Side-chain replacements in an antibody Fv against a glutaredoxin domain-containing protein

The target, a glutaredoxin domain-containing protein from Actinomycetota: MARDVVLYVEQPGSMEGTQTEEFLREMGVNFTIRNIADGDEKAVAELERLEASTTPVTVAGDEVIVGFDRERLEKLAKS

The starting Fv: VH: QVQLQESGPGLVAPSQSLSITCTVSGFSLTSLFINWVRQPPGKGLEWLGMIDTGGGTLYNSALKSRLSISKDNSKSQVFLKMNSLHTDDTARYYCARQSVTGLSYWGQGTTVTVSS VL: DIVLTQSPASLSASVGETVTITCRASGNIKSFLAWYQQKQGKSPQLLVYYASLLRDGVPSRFSGSGSGTQYSLKINSLQPDDFGSYYCQHRDDGFTFGGGTKLEIK

Modelled complex:
């Protein structure tokens, strides 16, 4: 099974959200985007469970990456 | 059991400095942002500033020159300092935990009176 | 800086009535608006986020609406527990609160 990666964003208008999405795409990562600004209540609940104060947040298994963290995102892509 | 509790001086003279401590439990200051909000008697809420997980700060632009927010992650404490106090700085001061939806948990606040 | 203007500043209403409180922003805030309730002597409580989404546990008789620069909180069938002050709040780089609306029992 392909690795389940979810990218949580607040769009439009987030530069870090855009950077993270474009980077994951460039690295060939298969991921789902959840935009909490669209009223995605389940995504909001998940971010509250993860104790996040802001977006973007990239989740893969136990890995939770807050913001555009190039080094951690690279490791995720090469896993 | 998320909890935030403010502790402050109660009474402070004008022109002096205010220091308030927010002690948190049930979560880590390395995970969530803390905001400061005040409320003068009989008046509305005024955001003062915030501190992020890495120690970065933002302040209310009207008060920025007098405010300083810092924290000690190991003690689970956030500190608010305000310089050059005026009598209209009399208020109840709150700390609040930030989530993606807003300020989801608040302390009960501490009253600071600025008077000679 | 965004300024939020609430109206009315205060209103009186009876149990069972429906009221609407408004919040006007000085610029487009793209539905990044929250509503808070503060009962007398208590800390504020988050009710609504992203203009229209209810925090878990908030009764469905509360509803938020609006977009752009105009936002409203509607409370249907007022209950005794609903009286207090209401604040809108915008989040961008920093935070801004509206001036508040005091809802009193008639």
């Amino acid at each position: 099974m392909a690795r389940d990666v979810v990218l949580y964003v607040e769009q439009p208008g987030s530069m870090e959200g855009t950077q993270t999405e474009e980077f994951l795409r460039e690295m060939g990562v298969n991921f789902t985007i959840r935009n909490i600004a669209d009223g995605d209540e389940k995504a909001v609940a998940e971010l509250e469970r993860l104790e996040a104060s802001t977006t973007p947040v990239t989740v893969a298994g136990d890995e939770v990456i807050v913001g555009f963290d190039r080094e951690r995102l690279e490791k995720l892509a090469k896993s | 059991q998320v909890q935030l509790q403010e502790s402050g001086p109660g009474l402070v003279a004008p022109s002096q400095s205010l220091s308030i401590t927010c002690t948190v439990s049930g979560f880590s200051l390395t995970s969530l942002f803390i905001n400061w909000v005040r409320q003068p008697p009989g008046k509305g809420l005024e955001w003062l500033g915030m501190i992020d997980t890495g120690g970065g700060t933002l302040y209310n632009s009207a008060l920025k020159s007098r405010l300083s927010i810092s924290k000690d992650n190991s003690k689970s404490q956030v500190f608010l300092k305000m310089n050059s106090l005026h009598t209209d700085d009399t208020a109840r001061y709150y700390c609040a935990r930030q989530s993606v939806t807003g300020l989801s948990y608040w302390g009960q606040g501490t009253t600071v009176t600025v008077s000679s | 800086d965004i300024v939020l203007t609430q109206s009315p500043a205060s209103l009186s209403a009876s149990v069972g009535e429906t009221v609407t409180i408004t919040c006007r922003a000085s610029g487009n805030i793209k539905s990044f608006l929250a509503w808070y309730q503060q009962k007398q002597g208590k800390s504020p409580q988050l009710l609504v986020y992203y203009a229209s989404l209810l925090r878990d546990g908030v009764p469905s008789r509360f509803s938020g609406s609006g977009s752009g620069t105009q936002y409203s909180l509607k409370i249907n069938s007022l209950q005794p527990d609903d009286f207090g002050s209401y604040y809108c709040q915008h989040r961008d780089d920093g935070f801004t609160f509206g001036g508040g609306t005091k809802l009193e029992i008639k």

The site combined a helical stretch of the target, from E41 to E48, with loops carrying E10, I36 to D40 and E51 to T55. The heavy chain lay mainly against the last of these loops, and the light chain spanned E10, I36 to G39 and the start of the helix. Numbering is sequential along each chain, and residues without a chain label belong to the target. All structures, and all gains or losses in binding, were computed rather than measured.

The first step was light-chain F32->K in CDR-L1, where the phenylalanine rested on A37. Computationally, this binder bound comparably to the starting design. The lysine formed a salt bridge with E10, perhaps only enough to repay the lost packing, and was not kept.

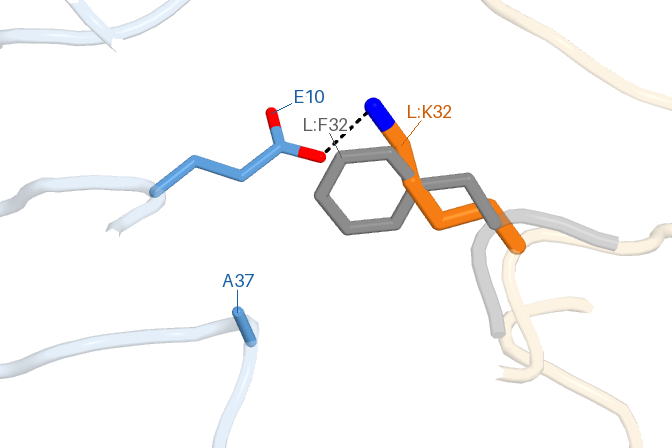
Light-chain F32->K near target E10 and A37, with the old side chain gray, the new one orange and target residues blue. Throughout, dashed lines are the polar contacts of just the one model drawn; the text follows the consensus of the predictions, so the two can differ.

Light-chain Y50->S, in CDR-L2, removed a tyrosine that hydrogen-bonded to E10 and lay against I36. Once it was made, the predicted grip was about as tight as before. Serine made no lasting contact, but light-chain F32 now touched E10, which may have compensated. Tyrosine stayed.

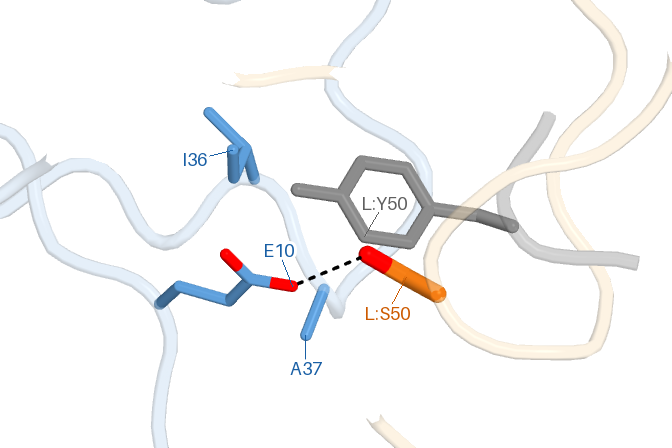
Light-chain Y50->S with target E10, I36 and A37.

Heavy-chain T101->K replaced a CDR-H3 threonine that hydrogen-bonded to E48. With it present, the modelled hold loosened, and it was dropped. Lysine seems a natural partner for glutamate, but the model could not place it reliably, so the cause remained unclear.

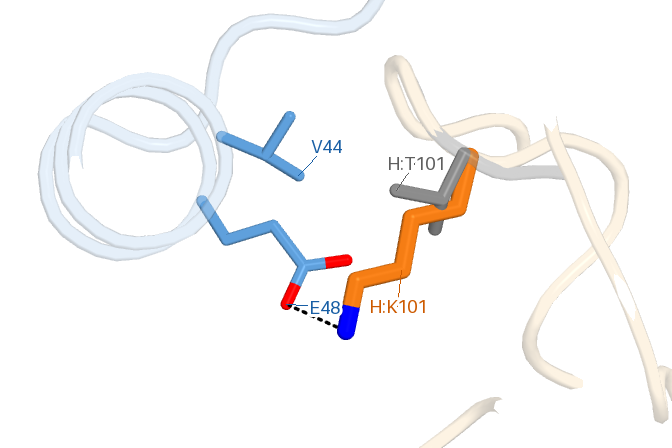
Heavy-chain T101->K beside target V44 and E48.

Light-chain Y49->F took the hydroxyl off a framework residue lying against V44. The binder was computed to bind comparably to the best design so far. The ring touched V44, A45 and E48, and heavy-chain R97 paired with E51, while heavy-chain L32 and V100 lost touch with E51 and I36, respectively. The hydroxyl seemed dispensable, but the replacement was not adopted.

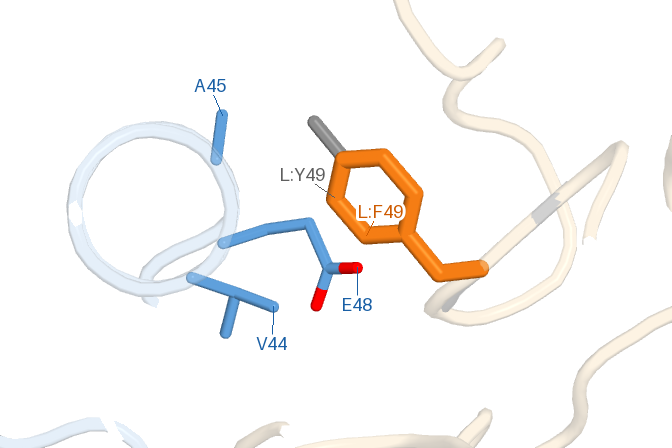
Light-chain Y49->F with target V44, A45 and E48, the old binder laid onto the new pose.

Light-chain F32->L returned to the ring over A37. The expected grip was about the same. Leucine only grazed E10, which light-chain Y50 now leaned on. With lysine also tolerated, the ring apparently contributed little at this stage, though it remained.

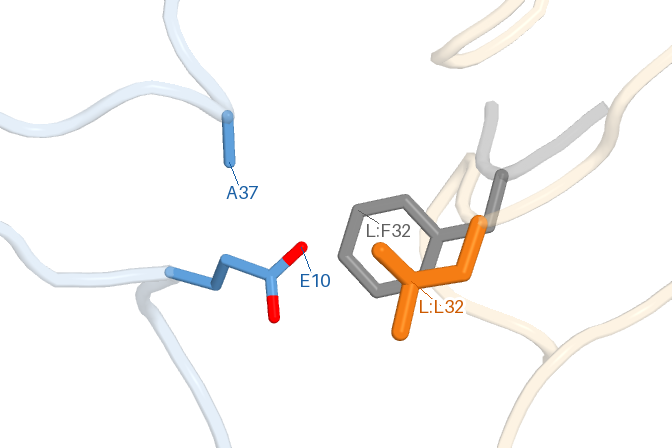
Light-chain F32->L near target E10 and A37.

The next step combined heavy-chain L32->N, at a CDR-H1 leucine touching E51, A52 and S53, with light-chain L53->F, at a CDR-L2 leucine touching G39 and E41. With both present, the predicted hold was preserved. Asparagine merely brushed E51 and S53, while phenylalanine kept both of its predecessor's partners. Neither was carried forward.

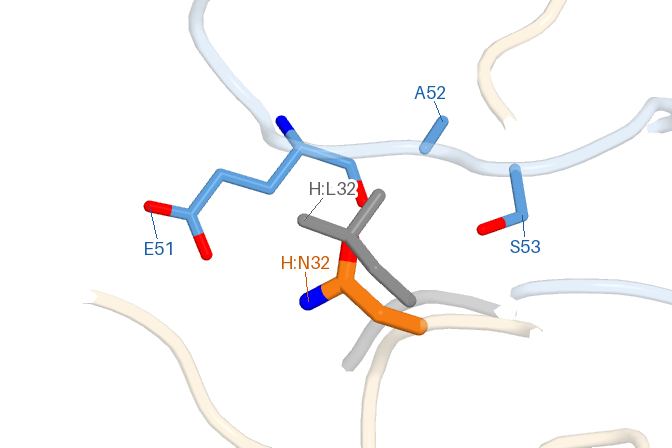
Heavy-chain L32->N with target E51, A52 and S53.

Light-chain L53->F was then tried alone, again replacing the leucine over G39 and E41. Computationally, binding was comparable, and leucine stayed. The ring touched only G39, so extra bulk seemed to buy nothing. This also suggested that the asparagine had been roughly neutral in the pair.

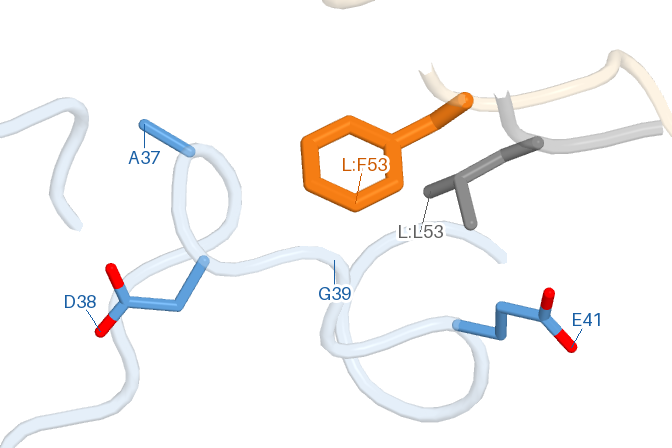
Light-chain L53->F near target A37, D38, G39 and E41.

Heavy-chain V100->M altered a CDR-H3 valine that nestled among I36, L47, A52 and T54 and shared a backbone hydrogen bond with A52. Once it was made, the predicted grip was far tighter, and this became the best design so far. Methionine kept those contacts and added S53 and T55, plausibly because a long, flexible side chain filled this partly hydrophobic patch more fully. The pose also shifted: heavy-chain R97 formed a salt bridge with E51, light-chain F32 reached I36 and light-chain Y49 reached E48, while heavy-chain L32 left E51. The gain may therefore have been spread across the interface.

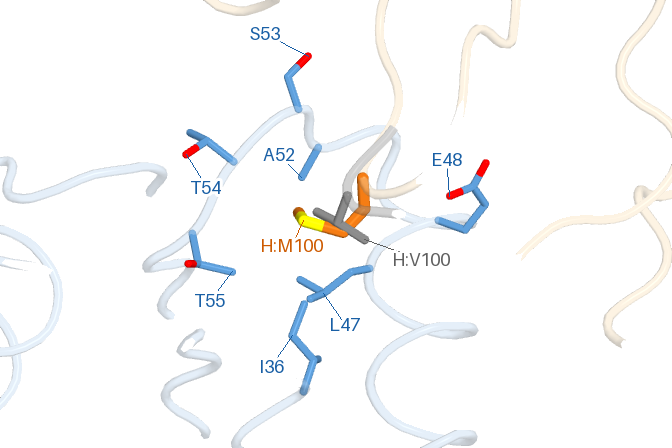
Heavy-chain V100->M among target I36, L47, E48 and A52 to T55.

On that design, heavy-chain Q98->G removed a CDR-H3 side chain lying against S53, at a residue whose backbone hydrogen-bonded to the same serine. The modelled hold loosened sharply, and glutamine stayed. Glycine scarcely reached S53, and the backbone of heavy-chain F33 lost its own hydrogen bond there. Probably the glutamine supported this arrangement, and glycine left the loop too flexible.

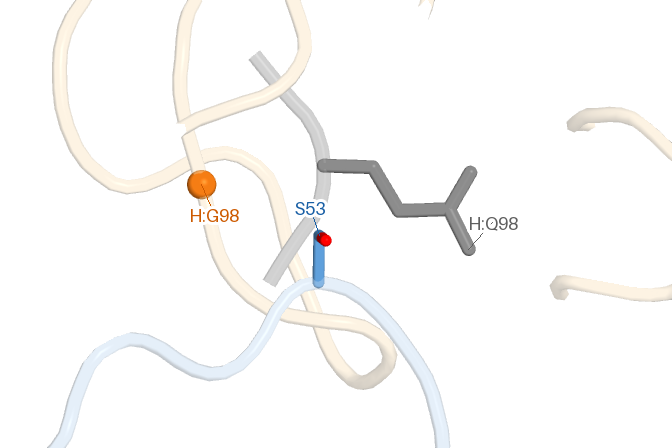
Heavy-chain Q98->G beside target S53.

Heavy-chain G102->H added a side chain at a CDR-H3 position with no persistent target contact. The binder was computed to bind more strongly than the best design so far, and took its place. Histidine hydrogen-bonded to E48, a sensible pairing of donor and carboxylate that likely helped. Light-chain F32 also gained E10 and A37, and light-chain Y50 bonded to the I36 backbone, although heavy-chain Q98 no longer packed against S53.

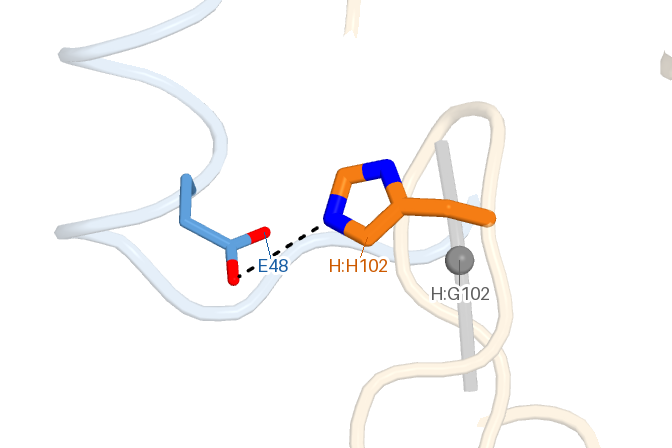
Heavy-chain G102->H beside target E48.

Heavy-chain L32->D replaced a leucine that by now rested on A52. Once it was made, the predicted grip was far looser, and it was discarded. Aspartate hydrogen-bonded to S53, and heavy-chain R97 and Y105 gained hydrogen bonds to E51, but light-chain F32 and Y50 lost their newest contacts. Since neutral asparagine had seemed tolerable earlier, negative charge near E51 was a likely culprit.

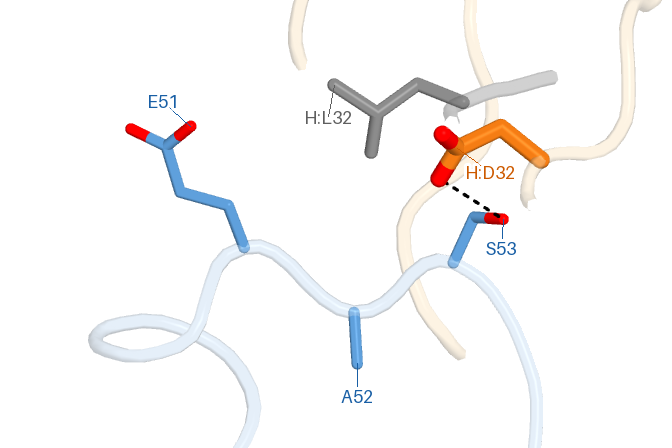
Heavy-chain L32->D with target E51, A52 and S53.

Heavy-chain L32->I exchanged the same leucine over A52 for its isomer. The expected hold loosened, so leucine remained. Isoleucine only skimmed E51 and S53, heavy-chain M100 lost I36, light-chain F32 lost E10, and light-chain Y50 lost a bond to the D40 backbone. Branching close to the main chain, which leucine and asparagine both lack, may have disturbed the fit.

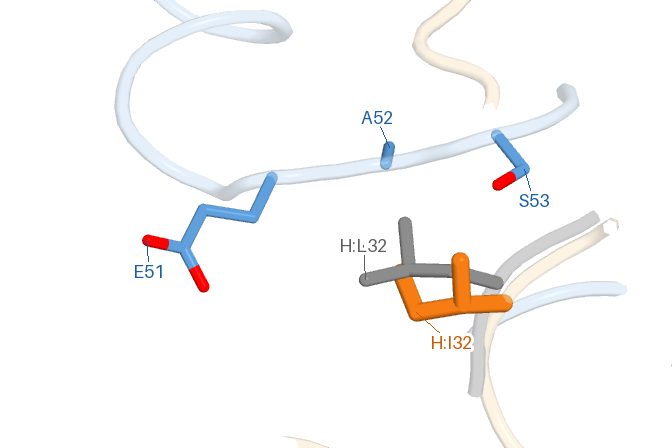
Heavy-chain L32->I with target E51, A52 and S53.

Heavy-chain F33->K and M100->V came together. The CDR-H1 phenylalanine had touched S53 and T54 and bonded to S53 through its backbone, while the methionine spanned I36, L47 and A52 to T55. Computationally, the pair bound more strongly than the best design so far, and both were kept. Lysine retained the S53 contacts but not T54. Valine retained L47, A52, T54 and the backbone bond, and heavy-chain L32 moved from A52 to S53. This thinner packing did not explain the gain. Positive charge might suit so acidic a target, but lysine showed no salt bridge, and neither replacement could be credited alone.

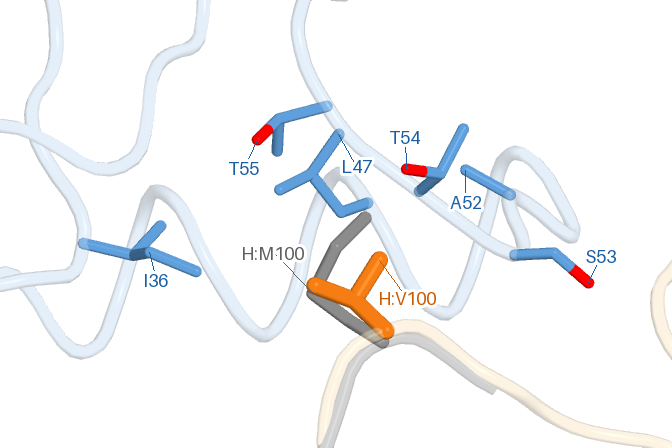
Heavy-chain M100->V among target I36, L47 and A52 to T55.

Light-chain L53->G removed a leucine that now lay along the helix on E41, V44 and A45. Once it was made, the predicted grip was looser, and it was dropped. Glycine hardly met E41, and a new contact between light-chain Y50 and D40 evidently did not compensate. Given the earlier tolerance of phenylalanine, this position probably needed nonpolar bulk.

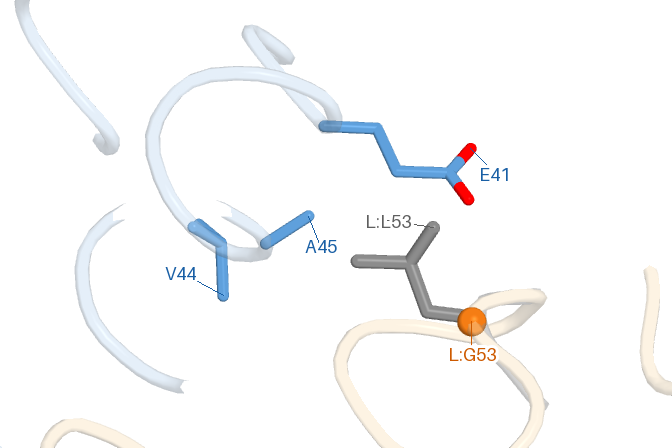
Light-chain L53->G over target E41, V44 and A45.

Light-chain S52->P replaced a CDR-L2 serine that hydrogen-bonded to E41. The modelled hold was essentially unchanged. Proline rested against E41 instead, suggesting that packing could stand in for that bond. Serine was retained.

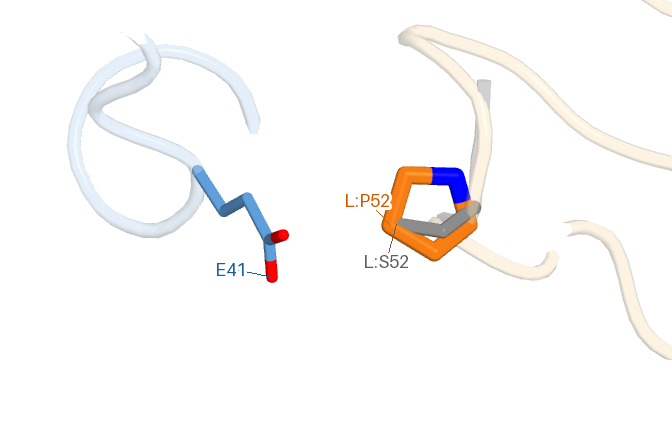
Light-chain S52->P beside target E41.

The best design overall carried heavy-chain F33->K and G102->H, with heavy-chain position 100 back at valine. It was predicted to bind far better than the start, with a confidently modelled interface.

Its sequence: VH: QVQLQESGPGLVAPSQSLSITCTVSGFSLTSLKINWVRQPPGKGLEWLGMIDTGGGTLYNSALKSRLSISKDNSKSQVFLKMNSLHTDDTARYYCARQSVTHLSYWGQGTTVTVSS VL: DIVLTQSPASLSASVGETVTITCRASGNIKSFLAWYQQKQGKSPQLLVYYASLLRDGVPSRFSGSGSGTQYSLKINSLQPDDFGSYYCQHRDDGFTFGGGTKLEIK

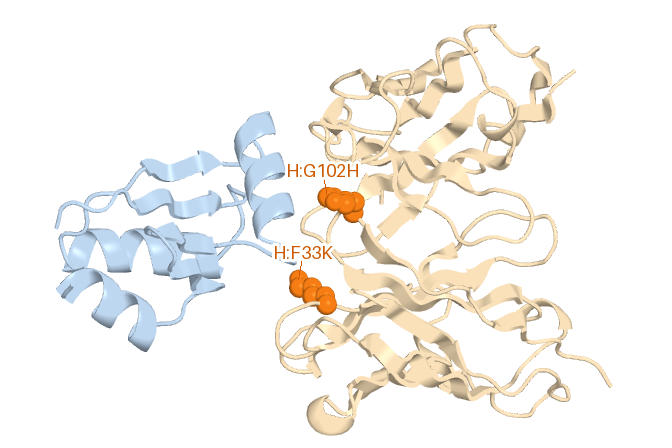
The final complex, with the target pale blue, the binder pale orange and side chains that differ from the start as orange spheres.

The predictions favored a binder anchored on the A52 to T54 loop by backbone hydrogen bonds from heavy-chain positions 33, 98 and 100. They favored glutamine over glycine at heavy-chain 98, and a hydrophobic side chain at heavy-chain 100 against L47: methionine in the starting context, or valine alongside heavy-chain K33. The target's glutamates were met by donors and positive charges, with heavy-chain H102 and S99 at E48, heavy-chain R97 at E51 and light-chain R91 at E10, although of these only position 102 was varied. Nonpolar bulk at light-chain 53 covered the helix, and leucine suited heavy-chain 32. Light-chain positions 32, 49, 50 and 52 were forgiving when tested. The predictions argued against aspartate or isoleucine at heavy-chain 32, lysine at heavy-chain 101, and glycine at heavy-chain 98 or light-chain 53.